# Single substitutions in a nanobody against a START domain-containing protein

The target was a START domain-containing protein from Acrobeloides nanus.

Target sequence: MNSVDIYGVTDTISSDSQYQNALKTAFNAFKEAMEIFNDPKFESKEDWKKEAQSEGATVHSKYFDYGKSYGELQVRWDDMFREDWEDVNHISDWNNNIAFAKIVHQITPNFDIVNYANNDVMVVKGRDFVVARLKRTVNGSGYIVAKSIDLPELPEIQNFVRGWIHLGAGRFAPHPTKPNVTIIDYIMCIDLKGYIPKMLVNTVMAKLVLKDYEQNKLHFEKKGVKK

Starting nanobody (VHH) sequence, numbered sequentially: QVQLVESGGGLVQAGGSLRLACIASGRSISDFIMAWFRQAPGKEREFVAAISRSGGTTYYGESVKGRFTISRDNAKNTVYLQMNRLKPEDTAVYFCAALEASSKVVELTHLYDFWGQGTQVTVSS

Here is the predicted structure of the unmutated complex.
Amino acid sequence: MNSVDIYGVTDTISSDSQYQNALKTAFNAFKEAMEIFNDPKFESKEDWKKEAQSEGATVHSKYFDYGKSYGELQVRWDDMFREDWEDVNHISDWNNNIAFAKIVHQITPNFDIVNYANNDVMVVKGRDFVVARLKRTVNGSGYIVAKSIDLPELPEIQNFVRGWIHLGAGRFAPHPTKPNVTIIDYIMCIDLKGYIPKMLVNTVMAKLVLKDYEQNKLHFEKKGVKK
Amino acid sequence: QVQLVESGGGLVQAGGSLRLACIASGRSISDFIMAWFRQAPGKEREFVAAISRSGGTTYYGESVKGRFTISRDNAKNTVYLQMNRLKPEDTAVYFCAALEASSKVVELTHLYDFWGQGTQVTVSS
């Protein structure tokens, strides 16, 4: 697969590109994310179990595999969407959950490969991920979708456990009635790998999600509200 | 973009000292975390030292801690590695590298965008 069309926007790579499987992986992840976001039960939360909340954010799960979060942030959706796509290399300056983040290959304007890592959480050693990402703007909302790939030039890294993201997706939408407020919805299906008792996985994930929301709130509400 | 050229390598007896310099051109090193790596024959590239963009934080590999000192002079666009009490095990090609990103982890080679061609350091017993 060397070309994908998503909502009338095309990403094309060379027919002999080593990234054909990465593009296929990201495209399939994008389709799955859109099916979940567009399901009426995503908004109603039918079949989703509430796992945690903070001021301004909630976290839910479905089965033992999928999580989702909802948050509201005092920032324009398009400013947040643009920064989350473009400024990966500086995220660890302001996000205390992130040990490092790097765009490994920028392949098209809407398709790249990223390597990023979180810090240790409690007794759980930090994980790194190598992901293929796709972005789109659809009906006035921004979407970034990511899925893990194998990239032979980035073998496992000392001091991190290589995790696996089956699906990671963010929807950046304008609040329907509040000006300059973003509704951010995340979907996550992540295998942290390594030795972690099953009963701790949900606790680790919920802490990561809520802490990530607070770091985003501090950053975007301080930086991005003035244009 | 930025080009990095190392100098100061050579042959030195065990217990001796050398000072390496990495001179950058094309861009200011103030934009980068700067680091030294080394590679002995038949071995993988090893982290030696790194210094933050401001120079306020330095990092060292365990095998060189207490013996080597990294510093930067942004006005001269130069990074230095002072190597004291050299051992035969320090024999390697030393590479200067630049990272154009924030990171709390500095020892990972794939994070570094720009590399010099290296300078040989040989420590005789």
């Amino acid at each position: 697969m060397n070309s994908v069309d998503i909502y009338g926007v095309t990403d094309t790579i060379s027919s002999d590109s080593q990234y054909q499987n990465a593009l296929k992986t990201a495209f399939n992840a994008f389709k799955e994310a859109m099916e979940i976001f567009n399901d009426p039960k995503f908004e109603s939360k039918e079949d989703w179990k509430k796992e945690a909340q903070s001021e301004g954010a909630t976290v839910h799960s479905k089965y033992f595999d999928y999580g989702k979060s909802y948050g509201e942030l005092q920032v324009r959706w398009d400013d947040m969407f643009r920064e989350d796509w473009e400024d990966v290399n500086h995220i660890s300056d302001w996000n205390n959950n992130i040990a490092f983040a790097k765009i490994v290959h920028q392949i098209t304007p809407n398709f790249d490969i990223v390597n990023y890592a979180n810090n240790d959480v409690m007794v759980v050693k930090g994980r790194d991920f190598v992901v293929a990402r796709l972005k789109r703007t659809v009906n006035g909302s921004g979407y970034i979708v990511a899925k893990s790939i194998d990239l032979p030039e980035l073998p496992e890294i000392q001091n991190f456990v290589r995790g696996w993201i089956h699906l990671g997706a963010g929807r950046f939408a304008p609040h329907p009635t509040k000006p300059n407020v973003t509704i951010i919805d995340y979907i996550m299906c992540i295998d942290l790998k390594g030795y972690i008792p099953k009963m701790l996985v949900n606790t680790v994930m919920a802490k990561l999600v809520l802490k990530d929301y607070e770091q985003n709130k501090l950053h975007f509400e301080k930086k991005g509200v003035k244009k | 973009q930025v080009q990095l050229v190392e100098s100061g390598g050579g042959l030195v007896q065990a217990g001796g000292s050398l000072r390496l310099a990495c001179i950058a051109s094309g861009r200011s090193i103030s934009d980068f975390i700067m680091a030294w790596f080394r590679q002995a024959p038949g071995k993988e590239r090893e982290f030696v030292a790194a210094i933050s963009r401001s120079g306020g934080t330095t990092y060292y590999g365990e095998s060189v801690k207490g013996r080597f000192t990294i510093s930067r002079d942004n006005a001269k666009n130069t990074v230095y590695l002072q190597m004291n009490r050299l051992k035969p095990e320090d024999t390697a090609v030393y590479f200067c590298a630049a990272l154009e990103a924030s990171s709390k982890v500095v020892e990972l080679t794939h994070l570094y965008d720009f590399w010099g061609q290296g300078t040989q350091v040989t420590v005789s017993s």

All structures and binding effects described here were computed, not measured.

Step 1. Leu111→Phe, in the binder's CDR3 loop, had a negative predicted effect relative to the starting design, which remained the template (the best design so far). Leu111 had rested against target Phe100, whereas the variant could not be placed on the target with confidence. The larger, more rigid ring may have been hard to accommodate in this template.

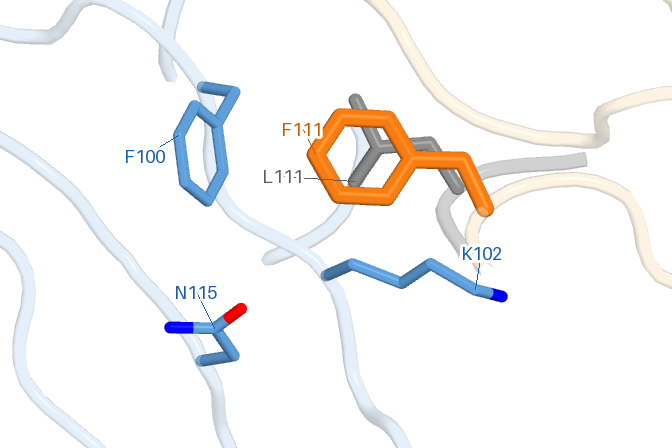
Leu111→Phe, with the old side chain in gray, the new one in orange, and target Phe100, Lys102 and Asn115 in blue. In every panel, a dashed line is a polar contact in that particular model; the text counts only contacts that most of the models share.

Step 2. The CDR3 substitution Leu108→Thr was predicted to be roughly neutral and was not retained. Leucine had touched target Phe100 and Ile157, while the shorter, more polar threonine reached only Ile157. Nearby, binder His110 exchanged its contact with target Leu154 for one with Pro155. The contact between position 108 and target Phe100 therefore appeared dispensable.

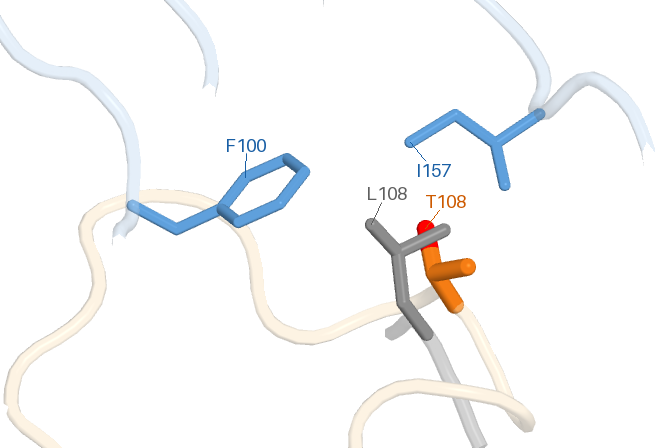
Leu108→Thr, shown with target Phe100 and Ile157.

Step 3. For Val105→Ile in CDR3, the predicted effect was negative, and the template kept valine. Val105 had lain against two aromatic rings of the target, Phe100 on a strand and Phe160 in a loop. No reliable binding arrangement emerged with isoleucine. Both side chains are hydrophobic and β-branched, so the result suggested limited room for the extra carbon.

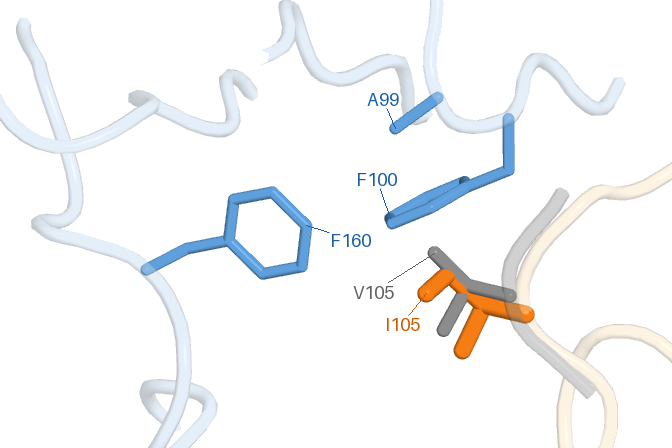
Val105→Ile, shown with target Ala99, Phe100 and Phe160.

Step 4. Asp113→Val, near the end of CDR3, gave a negative predicted effect and was discarded. The aspartate had formed a salt bridge with target Lys102, which an uncharged valine cannot do. Loss of this charge pair was a plausible cause, although the variant's placement was too uncertain to show its contacts.

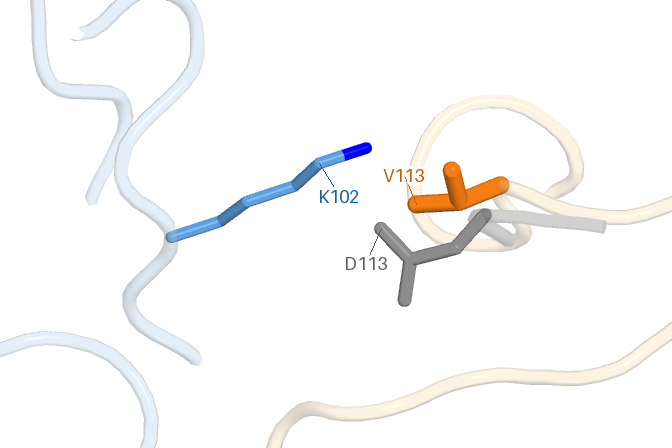
Asp113→Val, shown with target Lys102.

Step 5. The predicted effect of Glu100→Gln in CDR3 was essentially neutral, leaving the template unchanged. Glutamate had only grazed target Asn89 and Lys102, and glutamine made similarly marginal contact with Asn89. The substitution removed a charge while preserving size, so that charge seemed to contribute little in this template.

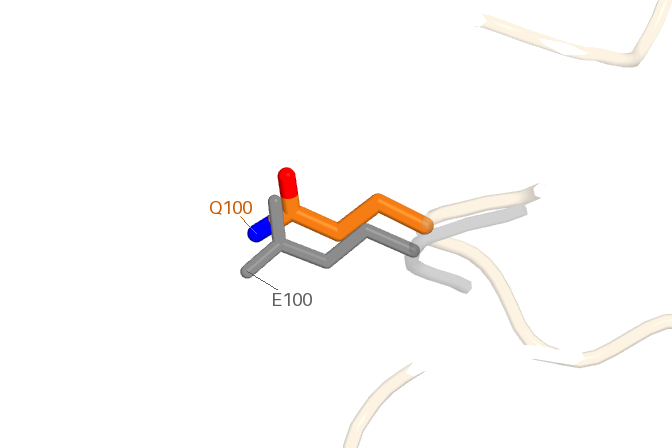
Glu100→Gln, with no target residue near enough to be drawn.

Step 6. Ser102→Tyr in CDR3 had a positive predicted effect, and the variant became the template. Serine had hydrogen-bonded with target Asn89, Ser92 and Asp93 and lain against His90 and Asp93, all helical residues. Tyrosine bonded through its backbone to Ser92 and Asp93 and packed against both. Elsewhere, binder Glu100 gained contact with target His90. The binder also lost the salt bridge from Arg53 to target Asp93, the contact from Ala101 to target Asn89, and the backbone hydrogen bond from Ser103 to target Ser92. The fit of a larger residue against the helix may have outweighed these losses.

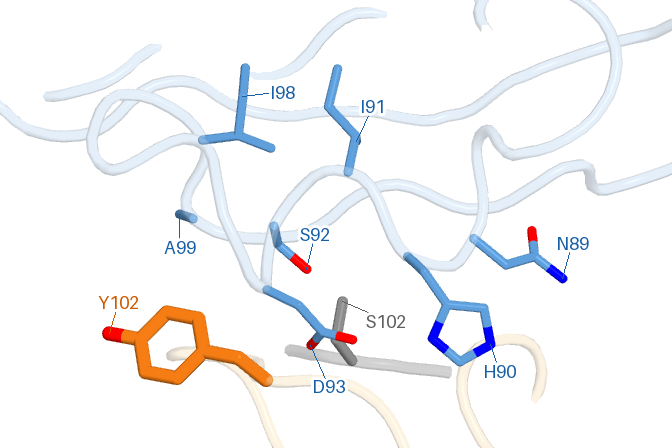
Ser102→Tyr, with target residues including Asn89, His90, Ser92 and Asp93.

Step 7. With Leu111→Pro in CDR3, the predicted effect was strongly negative, and the substitution was dropped. In the Tyr102 template, Leu111 packed against target Phe100 and Lys102 and made a backbone hydrogen bond to Lys102. The proline variant yielded no dependable model of the complex. Proline restricts the backbone and lacks leucine's reach, so it probably disturbed both loop shape and packing.

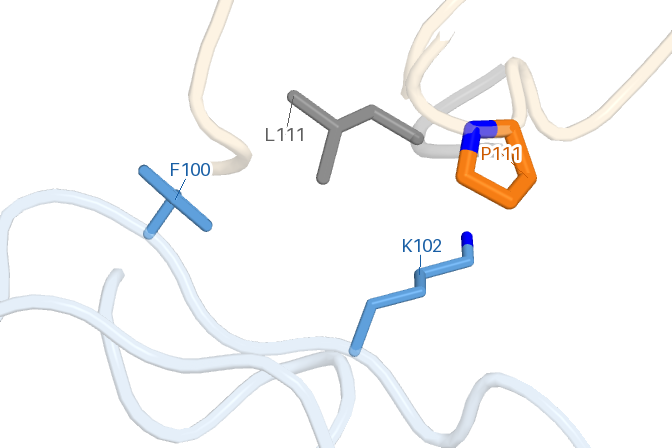
Leu111→Pro, overlaid on the template's pose, with target Phe100 and Lys102.

Step 8. Lys104→Ile, also in CDR3, produced a large negative predicted effect and was not carried forward. Lys104 had lain against target Ala99, with a hydrogen bond joining their backbones. With isoleucine, the binder's position could not be established. Replacing a long, flexible, charged side chain with a hydrophobic one that branches close to the backbone may have been unfavorable where the two chains met so closely.

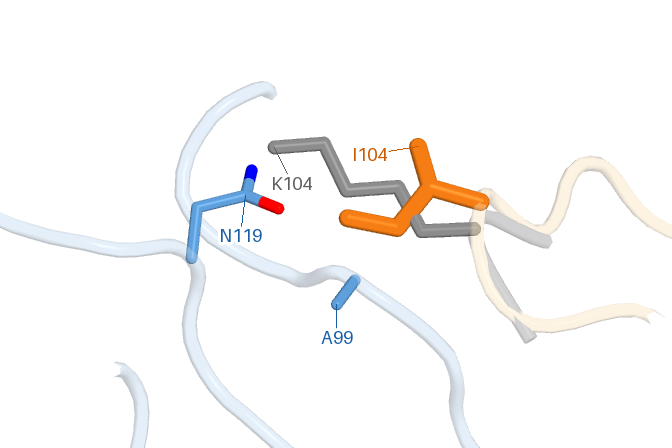
Lys104→Ile, shown with target Ala99 and Asn119.

Step 9. The predicted effect of Leu111→Ala was strongly negative, so leucine stayed. No trustworthy bound arrangement was obtained, but a methyl group would be expected to supply little of leucine's packing against target Phe100 and Lys102. Alanine lacks the backbone restrictions of proline, which suggested that side-chain bulk itself mattered here, even though more bulk had not helped in step 1.

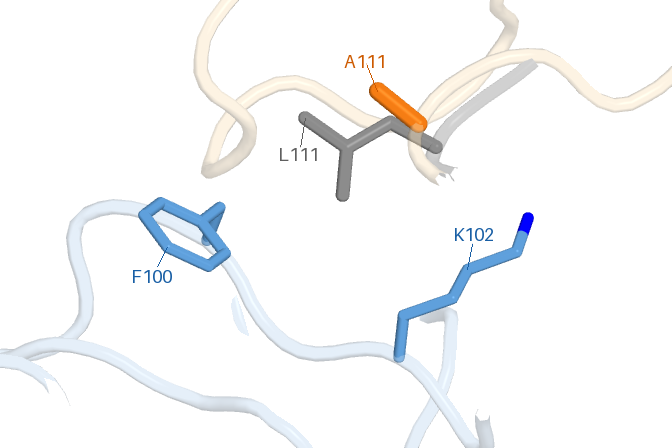
Leu111→Ala, overlaid on the template's pose, with target Phe100 and Lys102.

Step 10. His110→Arg in CDR3 was positive in its predicted effect and joined Tyr102 in the template. Histidine had hydrogen-bonded to target Asn115 and touched target Lys102 and Leu154. Arginine kept the Asn115 bond and the Leu154 contact but no longer packed against Lys102. In CDR2, binder Arg53 regained its salt bridge with target Asp93. The longer, more flexible side chain may have reached Asn115 while letting the binder settle more favorably, although the local contacts alone did not explain the gain.

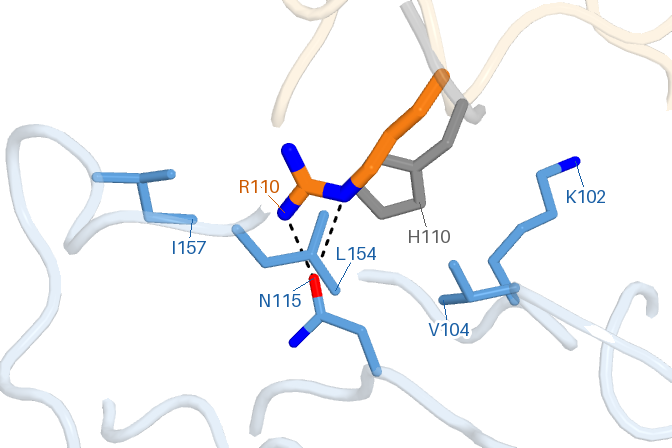
His110→Arg, with target residues including Lys102, Asn115 and Leu154.

Step 11. Lys104→Val had a strongly negative predicted effect and was rejected. Valine preserved both the backbone hydrogen bond and the packing with target Ala99, so the contacts did not account for the result. Like isoleucine in step 8, valine is β-branched, uncharged and shorter than lysine. Any of these properties could have been responsible, and the two steps did not separate them.

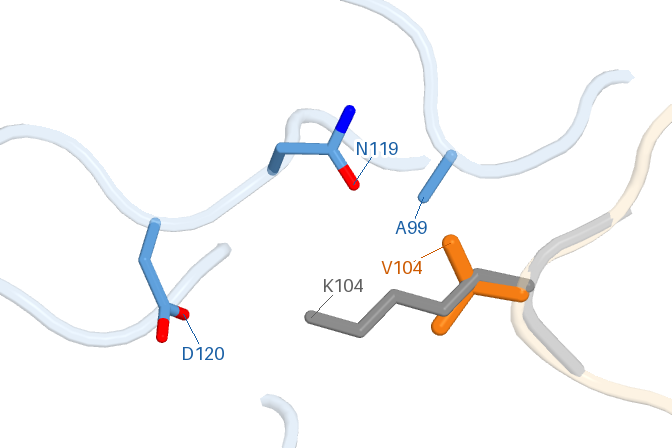
Lys104→Val, shown with target Ala99, Asn119 and Asp120.

Step 12. For Leu99→Gly, at the base of CDR3, a large negative effect was predicted, and the template was kept. Leucine had only brushed target Lys102, and glycine made no stable target contact, yet the binder shifted on the target. Binder Ala101 moved from target His90 to Asn89 and Lys102. Binder Tyr102 lost its packing against target Ser92 and gained a backbone hydrogen bond with Asn89, while the salt bridge from binder Arg53 to target Asp93 broke. Leu99 probably supported the shape of the loop, a role that flexible glycine would fill poorly.

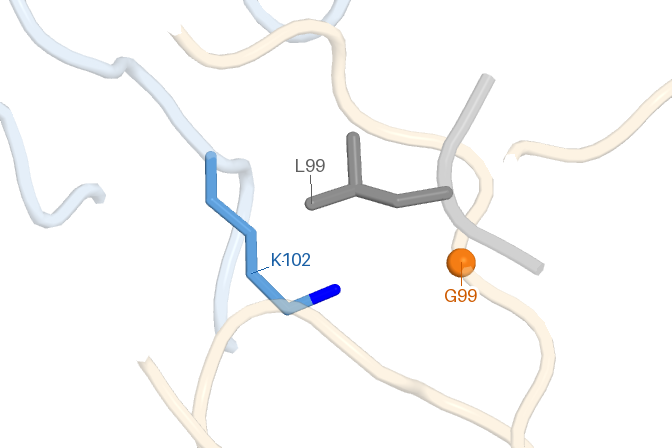
Leu99→Gly, shown with target Lys102.

Step 13. Leu111→Phe, now made in the template carrying Tyr102 and Arg110, had a positive predicted effect and was adopted. Like leucine, phenylalanine packed against target Phe100 and Lys102 and made a backbone hydrogen bond to Lys102. Binder Val105 also gained contact with target Ile157. The ring plausibly offered a broader surface to the target's phenylalanine and the aliphatic part of its lysine. Since the same substitution had been negative in step 1, its benefit appeared to depend on binder Tyr102, Arg110 or both, perhaps through a change in how the loop was seated.

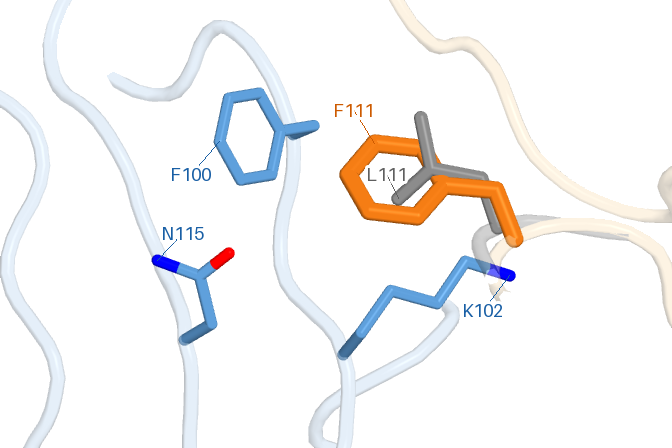
Leu111→Phe, shown with target Phe100, Lys102 and Asn115.

Step 14. Tyr102→Ala gave a strongly negative predicted effect, and tyrosine was retained. Alanine kept the backbone hydrogen bonds to target Ser92 and Asp93 and the packing against Ser92, but neighboring binder Ala101 lost contact with target His90. This small change did not fully explain so large an effect. Tyrosine had now outperformed both serine and alanine, suggesting that its bulk helped to position the loop against the helix.

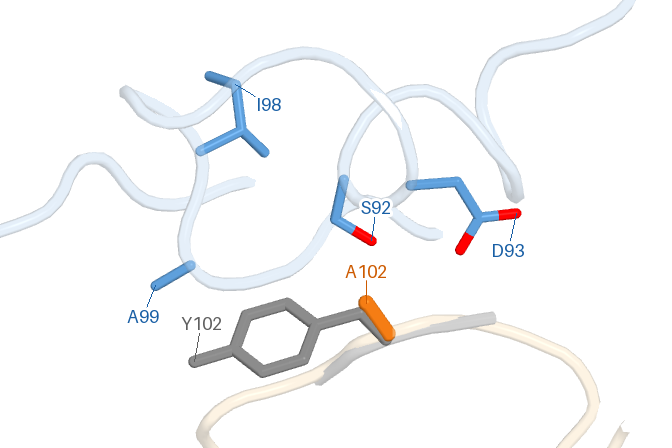
Tyr102→Ala, shown with target Ser92, Asp93, Ile98 and Ala99.

Step 15. The predicted effect of Ser103→Gly in CDR3 was strongly negative, and the template stood. Serine had made only glancing contact with target Ala99 and Phe100, yet the glycine variant had no well-defined position on the target. With so little direct contact to lose, added backbone flexibility was a plausible cause.

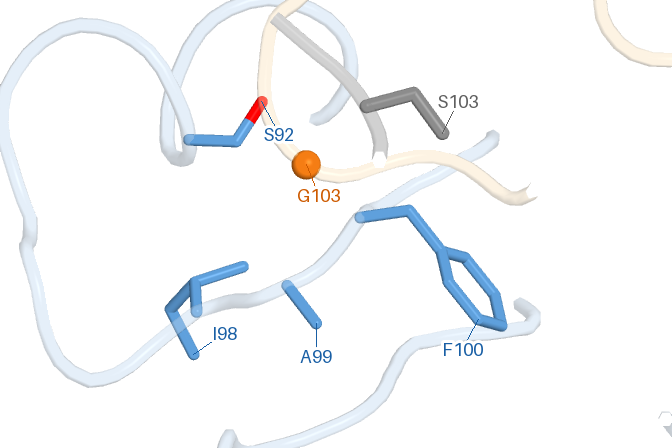
Ser103→Gly, overlaid on the template's pose, with target Ser92, Ile98, Ala99 and Phe100.

The best design overall was the template from step 13, which combined Ser102→Tyr, His110→Arg and Leu111→Phe. Its predicted binding was far better than that of the starting nanobody, and its interface was modelled with confidence.

Final sequence: QVQLVESGGGLVQAGGSLRLACIASGRSISDFIMAWFRQAPGKEREFVAAISRSGGTTYYGESVKGRFTISRDNAKNTVYLQMNRLKPEDTAVYFCAALEAYSKVVELTRFYDFWGQGTQVTVSS

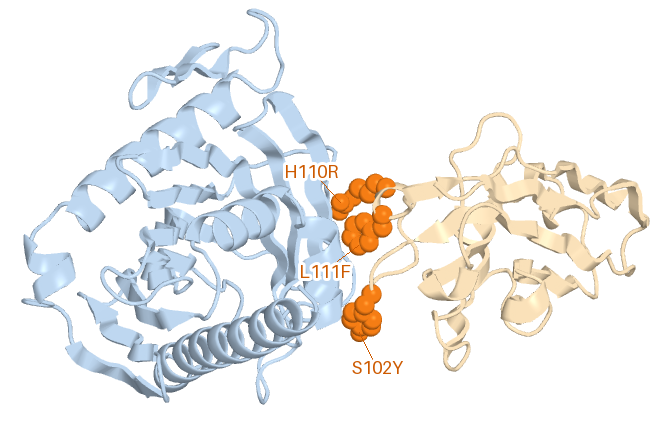
The whole final complex, with the target in pale blue, the binder in pale orange, and the substituted side chains Tyr102, Arg110 and Phe111 as orange spheres.

For this target, the predictions favored an interface carried mainly by CDR3. Against the helix bearing target His90, Ser92 and Asp93, they preferred a large aromatic tyrosine at binder position 102 to a small residue. The hydrophobic surface of target Phe100, Ile157 and Phe160 was best met by a compact valine at 105 and a bulky hydrophobic side chain at 111, where phenylalanine surpassed leucine only in the template with Tyr102 and Arg110. At 110, they favored arginine, a long hydrogen-bond donor reaching target Asn115. Two charge pairs completed the site: binder Asp113 with target Lys102, and binder Arg53, which was never varied, with target Asp93.

The predictions disfavored β-branched hydrophobic residues in place of binder Lys104, isoleucine at 105, alanine or proline at 111, and valine in place of the acidic residue at 113. They also disfavored glycine at 99 and 103, even though the original residues there scarcely met the target. Glutamine at 100 and threonine at 108 were tolerated in the starting design but brought no predicted gain.